Designing a minibinder for a cyclophilin-like protein

The surface this binder covers is a patch of strands and loops on a cyclophilin-like domain-containing protein from Alphaproteobacteria. One loop offers a leucine, another a valine and a proline, and around them lie polar side chains and several arginines. The binder is a helical protein of 92 residues.

Target sequence: MAQDRILISSEWGNVTAELADNAAVDALVRMLPITIGMRDHLRQEKTGNLPEALPEAPRQRDFSAGTLGLWGSDDFVIYYRSGRVPQPGIVILGTVTGDDSIFDCPGSIAVQLQRVR

Starting binder: GAIKYFRKALKLMGLDKKKKKALREALEAYLEDLEEHKKYPDYPAYIIVYRAEEASGKEFPEEEYEEIVEYLAEFFKEASPEDVEEAIELLQ

In silico complex, binder last:
Amino acid sequence: MAQDRILISSEWGNVTAELADNAAVDALVRMLPITIGMRDHLRQEKTGNLPEALPEAPRQRDFSAGTLGLWGSDDFVIYYRSGRVPQPGIVILGTVTGDDSIFDCPGSIAVQLQRVR
Amino acid sequence: GAIKYFRKALKLMGLDKKKKKALREALEAYLEDLEEHKKYPDYPAYIIVYRAEEASGKEFPEEEYEEIVEYLAEFFKEASPEDVEEAIELLQ
């Protein structure tokens, strides 16, 4: 099965990600391209709100560095460190295929999400 | 003050050198953007417990995990920058 890919662009650099296969990802792809402001949490992640909520999909609590996650229904998260979150967990939206460490810094950043081929 | 909650959490977690280091680093990250992290006191609590588990290689039982998180969340809800620095001092 072919996997959709996105480009995540910012002033700090760009990375690509391979998207998961679920209803939340399908809805995310339909809203692209978008630009969202993202903030840092605990040198664990960058997080920002999507313009619209995504539909439910299976959740899990554990994740590795490089995971794209959905907290709640509209919090898009780039995890640059592994971790675990409280119930109900996150939807896995995809995985960064590149240097996720460009986000391993304090501060906020505007991020553009767009489809690639 | 708020430090009493942190001391309670420490008693439940138990300390060793690896946990102390992990917790100091997390508290230092918390201070880097205190105003943002204050908005969500439960989240730093969960992250700190995860990093303690990772450092020691031992997971807390669920009920104990929840109790530790509750004390840490209360600490972060009330803590001033000085309280967080005091917590770091306890971990030296």

Every structure and outcome here comes from prediction, not measurement. At the start, binder helix 2 lies against target R39, H41, L42 and R43, while helix 3 reaches from target L42 and Q44 to the loop holding S82 through P86. Each round mutates the best design so far, called the incumbent.

Round 1. Is the I47K variant better, worse or the same as the incumbent for binding the target?

Result: Predicted to be worse. Binder I47, on helix 3, rests against target L42 and Q44. With lysine there, the binder cannot be placed reliably. A charge may be costly to bury beside that leucine.

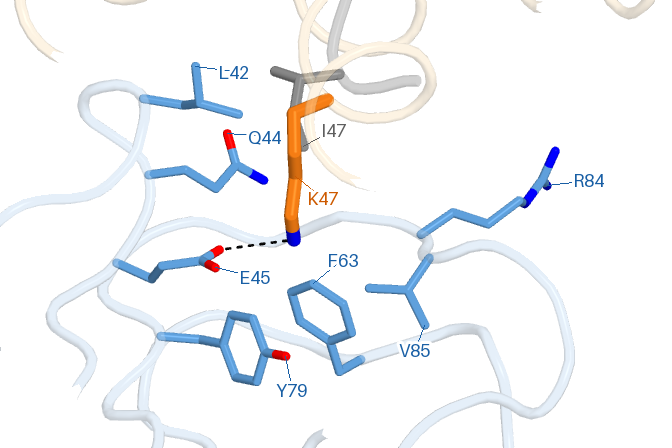
I47K beside target L42, Q44 and Y79, with the old side chain gray, the new one orange and target residues blue. These views use one predicted model apiece and draw its polar contacts as dashes; the text counts only contacts that most of the models share.

Round 2. What is the net effect on binding of Y50L/R51W/Y65W?

Result: A predicted net loss. In the incumbent, binder Y50 covers target S82 and G83, binder R51 hydrogen-bonds to target Q44 and the L42 backbone, and binder Y65 grazes target R84. The variant has no dependable bound arrangement, and no single mutation can be blamed.

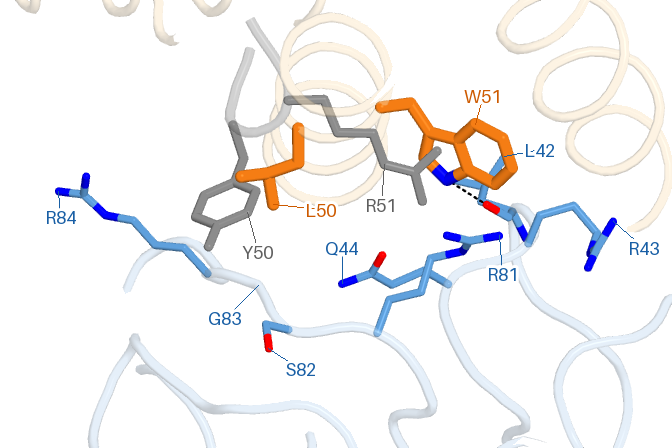
R51W and Y50L near target L42, Q44, R81, S82 and G83.

Round 3. Is the E62D variant a poorer binder than the incumbent?

Result: No, it is modelled as about equivalent. Neither acid holds a lasting target contact from this helix 4 position, which may be why shortening it matters little. The starting design remains the incumbent.

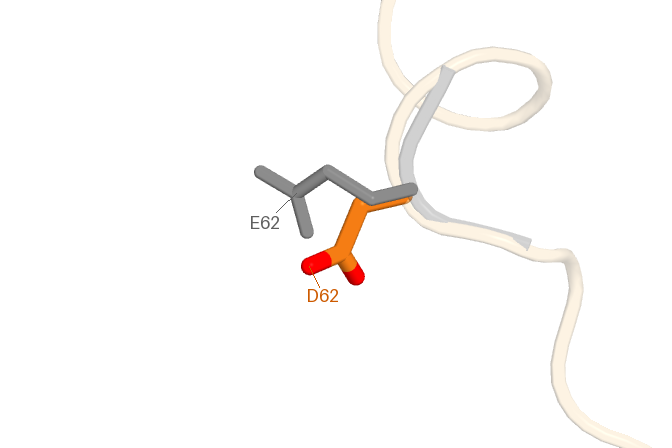
E62D, with the old binder laid onto the new pose and no target residue close enough to draw.

Round 4. Suppose someone swaps in E36D/D42E/Y65F. Is that an upgrade for binding?

Result: Yes, a predicted upgrade, and all three mutations carry forward. Binder D36 keeps the salt bridge to target R39, the longer binder E42 reaches target P86, and binder F65 settles against target R84, which the tyrosine only brushed. Elsewhere, binder D33 pairs with target R39, and binder Y43 meets target W71 and hydrogen-bonds to target Y79. The broader interface plausibly helps, though the credit cannot be divided.

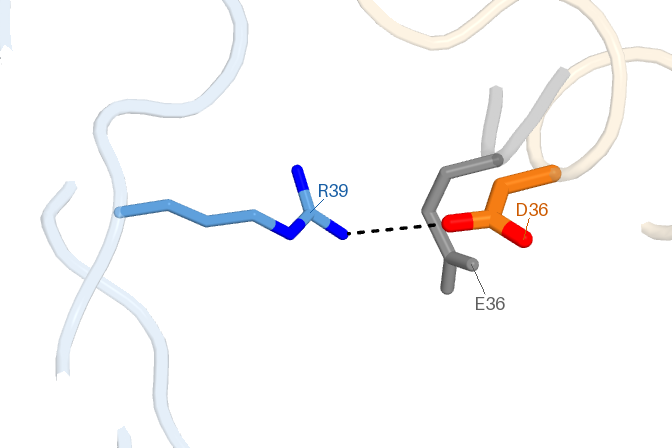
E36D beside target R39, with the old binder laid onto the new pose.

Round 5. What is the binding outcome of Y46F?

Result: A computed reduction, so the tyrosine stays. Binder Y46, on helix 3, lies along target R84, V85 and P86 and hydrogen-bonds to target R61. Phenylalanine touches the same residues but lacks the hydroxyl, so the missing bond is the likely cost.

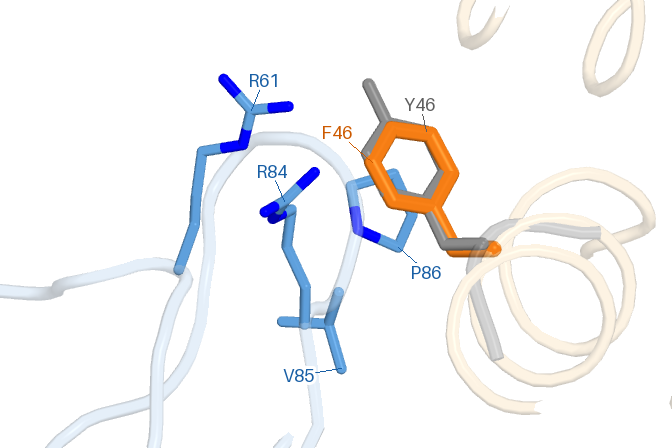
Y46F among target R61, R84, V85 and P86.

Round 6. Does L34F make binding better, worse or the same?

Result: Better in the prediction, and F34 is kept. Neither side chain at this helix 2 position holds on to the target. Nearby, binder A29 gains contact with target R43 and binder H37 bonds to the target L42 backbone, while binder D33 loses its bridge to target R39. The ring may adjust how the helix sits, but the contacts do not settle the cause.

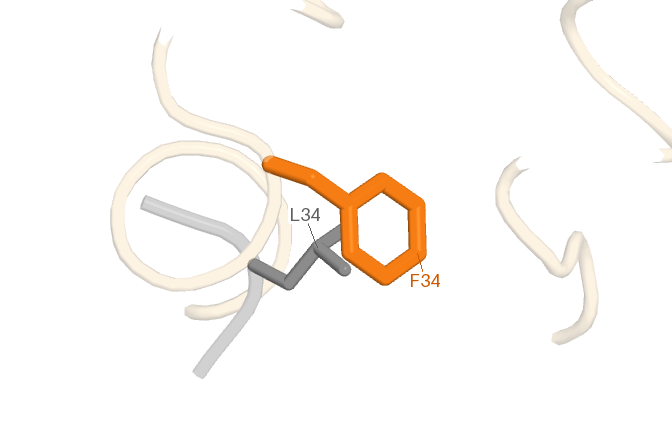
L34F, with no target residue close enough to draw.

Round 7. What is the net effect when the incumbent takes Y46W?

Result: A large net loss in predicted binding. Tryptophan retains contact with target P86 but gives up target R84, V85 and the hydrogen bond to R61. The salt bridge from binder D36 to target R39 also disappears. The double ring seems too bulky to lie along this loop.

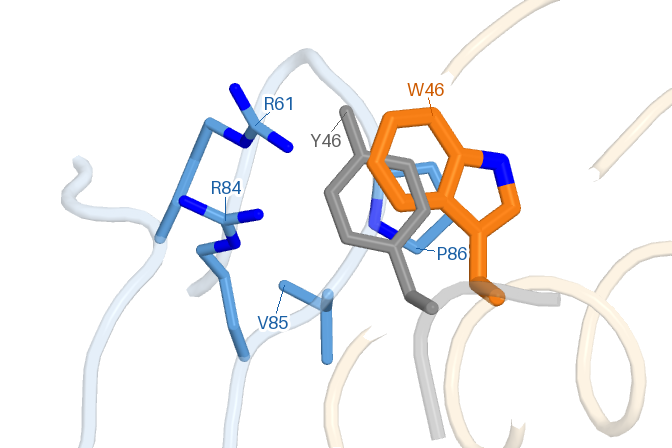
Y46W with target R61, R84, V85 and P86.

Round 8. Is the R51I variant a poorer binder than the incumbent?

Result: Yes, it is expected to be far poorer. From helix 3, binder R51 hydrogen-bonds to target Q44 and the backbone of target L42 and R43. Isoleucine is short and nonpolar and makes no lasting contact. Those bonds apparently outweigh any repulsion between the arginine and nearby target R81.

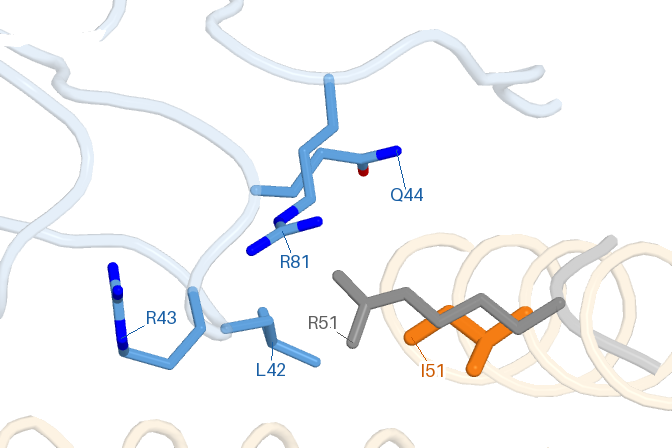
R51I near target L42, R43, Q44 and R81.

Round 9. Would swapping in H37L/Y46F/I47S be an upgrade?

Result: Yes, a modelled upgrade, and this variant becomes the incumbent. Binder L37 stays against target H41 and L42, without the histidine's hydrogen bond to the target backbone. Binder S47 turns a nonpolar contact with target Q44 into a hydrogen bond, and binder F46 again gives up the bond to target R61. Since Y46F alone is unfavorable in round 5, its companions or the changed background probably compensate.

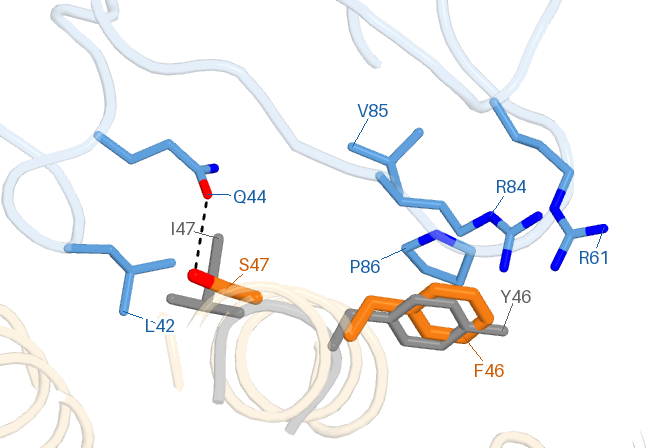
Y46F and I47S with target L42, Q44, R61, R84, V85 and P86.

Round 10. How does binding come out with Y40S/F46R/S47H?

Result: A large predicted reduction. Beforehand, binder Y40 skims target W71 from a loop, binder F46 lies against target R61 and R84 through P86, and binder S47 bonds to target Q44. Afterward, the binder's placement is uncertain. Putting an arginine among arginines is a plausible cause, although this round cannot separate the mutations.

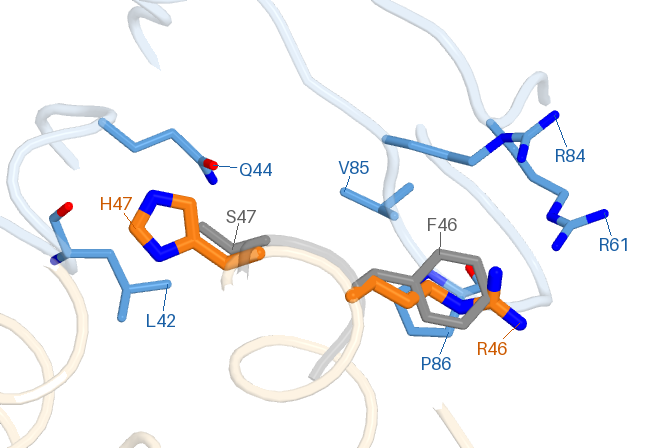
F46R and S47H laid onto the earlier design's pose, near target L42, Q44, R61 and R84.

Round 11. Is Y40V/Y50T/R51L better, worse or the same as the incumbent?

Result: Computed to be worse. Binder V40 has no lasting target contact, binder T50 touches target G83 and R84 instead of S82 and G83, and binder L51 merely grazes target R81. Losing the arginine's bonds to the target backbone probably contributes, as in round 8.

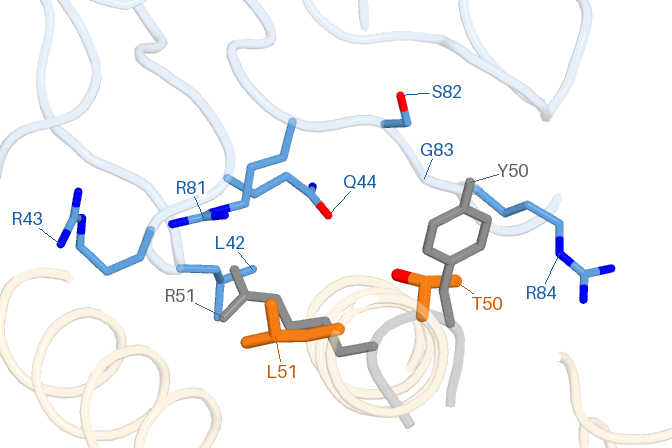
Y50T and R51L near target L42, R43, R81, S82, G83 and R84.

Round 12. What net effect does Y40W/P44R/Y50H have on binding?

Result: A large predicted loss. Binder W40 meets target W71 and hydrogen-bonds to target D75, and binder R44 reaches target H41. However, binder H50 lets go of target S82 and G83, and binder A29 leaves target L42 and R43. New contacts at the edge seem a poor trade for the established ones.

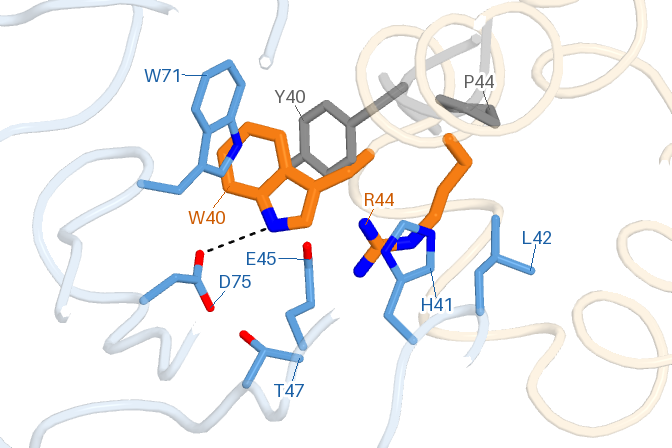
Y40W and P44R near target H41, L42, W71 and D75.

Round 13. Does P44T make a poorer binder?

Result: Yes, far poorer by prediction. Binder P44 only brushes target L42, and threonine makes fuller contact. Yet binder Y43 loses that same leucine, and binder E42 loses target P86. Proline's rigidity early in helix 3 may hold these neighbors in place.

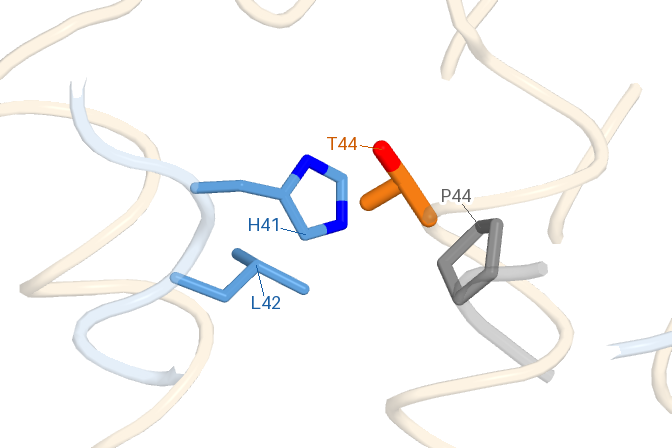
P44T beside target H41 and L42.

Round 14. Suppose S47H goes in alone. Is that an upgrade?

Result: Yes, a computed upgrade, and H47 is kept. Where serine bonds to target Q44, histidine nestles against target L42 and Q44 and hydrogen-bonds to the L42 backbone. Binder R51 shifts its bonds from the target L42 and R43 backbone to target Q44 and the S82 backbone. Histidine seems to combine bulk with hydrogen bonding while needing no charge, unlike the lysine of round 1.

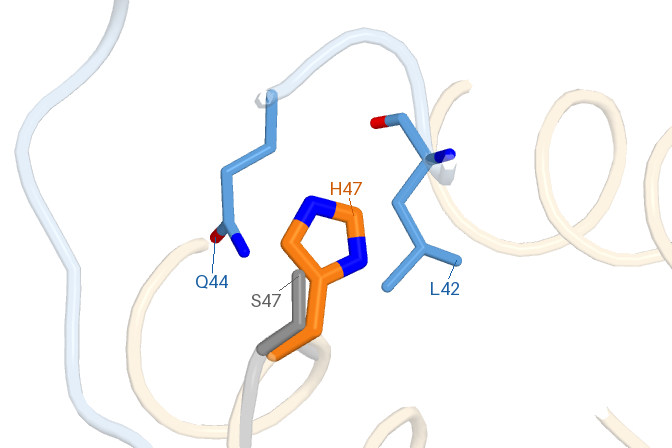
S47H beside target L42 and Q44.

Round 15. What is the binding outcome of Y30V/E42D/Y50Q?

Result: A large modelled reduction. Binder V30 scarcely reaches target L42, which the tyrosine leans on, while binder D42 still touches target P86. Binder Q50 leaves target S82 and G83 for R84, bonding to its backbone, and binder R51 loses its bond to target Q44. Removing either aromatic ring could be responsible.

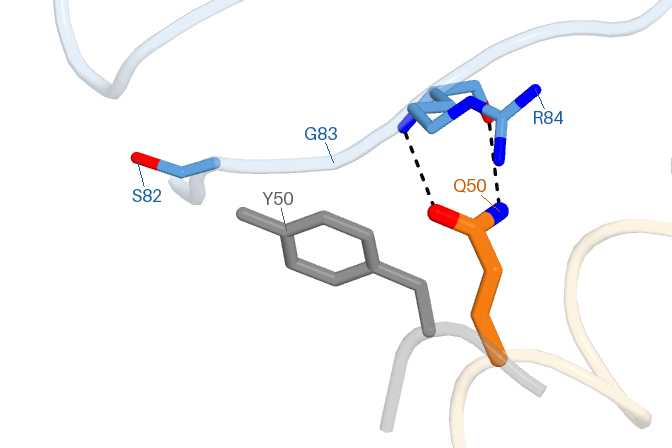
Y50Q beside target S82, G83 and R84.

Round 16. Is the F46R variant better, worse or the same for binding?

Result: Predicted to be far worse. Binder F46 lies across target R84, V85 and P86, and with arginine no trustworthy complex emerges. Losing the ring and adding positive charge near target R61 and R84 probably both hurt. This also makes F46R a likely contributor in round 10.

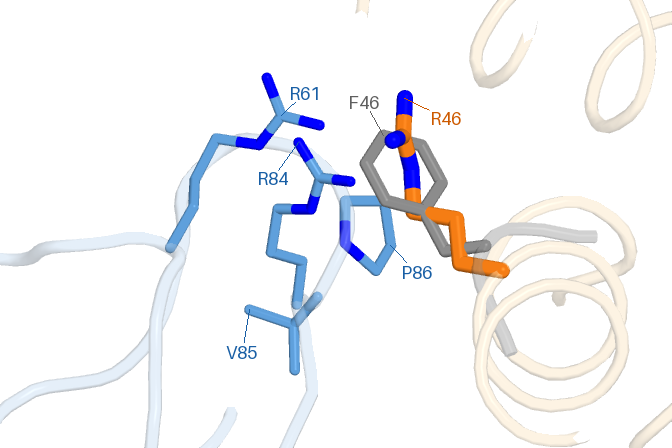
F46R among target R61, R84, V85 and P86.

The best design overall is the incumbent from round 14, carrying L34F/E36D/H37L/D42E/Y46F/I47H/Y65F relative to the start. It is predicted to bind far better than the starting design, and its interface is modelled with confidence.

Final binder: GAIKYFRKALKLMGLDKKKKKALREALEAYLEDFEDLKKYPEYPAFHIVYRAEEASGKEFPEEEFEEIVEYLAEFFKEASPEDVEEAIELLQ

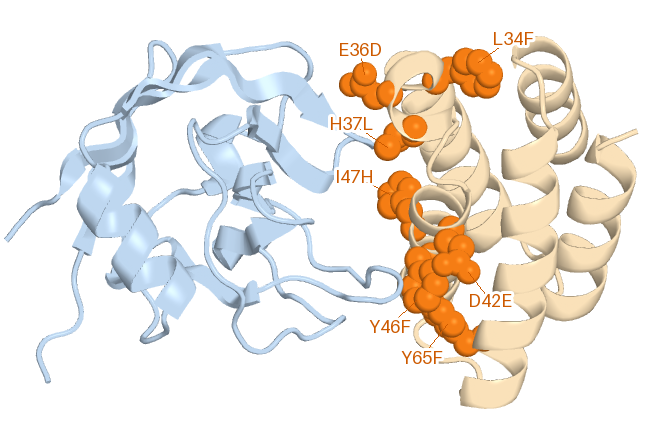
The final complex, with the target pale blue, the binder pale orange and side chains that differ from the start as orange spheres.

The predictions favor a binder that surrounds target L42 with nonpolar surface while hydrogen-bonding to its backbone. Binder A29, Y30, L37, Y43 and H47 supply the surface, and binder D33 and H47 supply the bonds. Binder Y43 also bonds to target E45 and Y79. Position 47 does well with histidine, and position 51 with arginine, a long hydrogen-bond donor that reaches target Q44.

Along target S82 through P86, the predictions favor six-membered aromatic rings at binder positions 46, 50 and 65, though the evidence for the last two comes only from combined mutations. At 46, tyrosine beats phenylalanine in the one direct comparison, even though the final design carries phenylalanine. Around the rim, acids meet the target's arginines: binder D36 pairs with R39, binder E54 with R81, binder E62 with R61 and R84, and binder E66 with R61. Binder F34 and P44 are favored despite little direct contact.

The changes to avoid, by these predictions, are arginine or tryptophan at binder position 46, lysine at 47, a nonpolar side chain at 51 and replacement of P44. Every variant that gives up binder Y50 also fares worse, so that ring is safest left in place.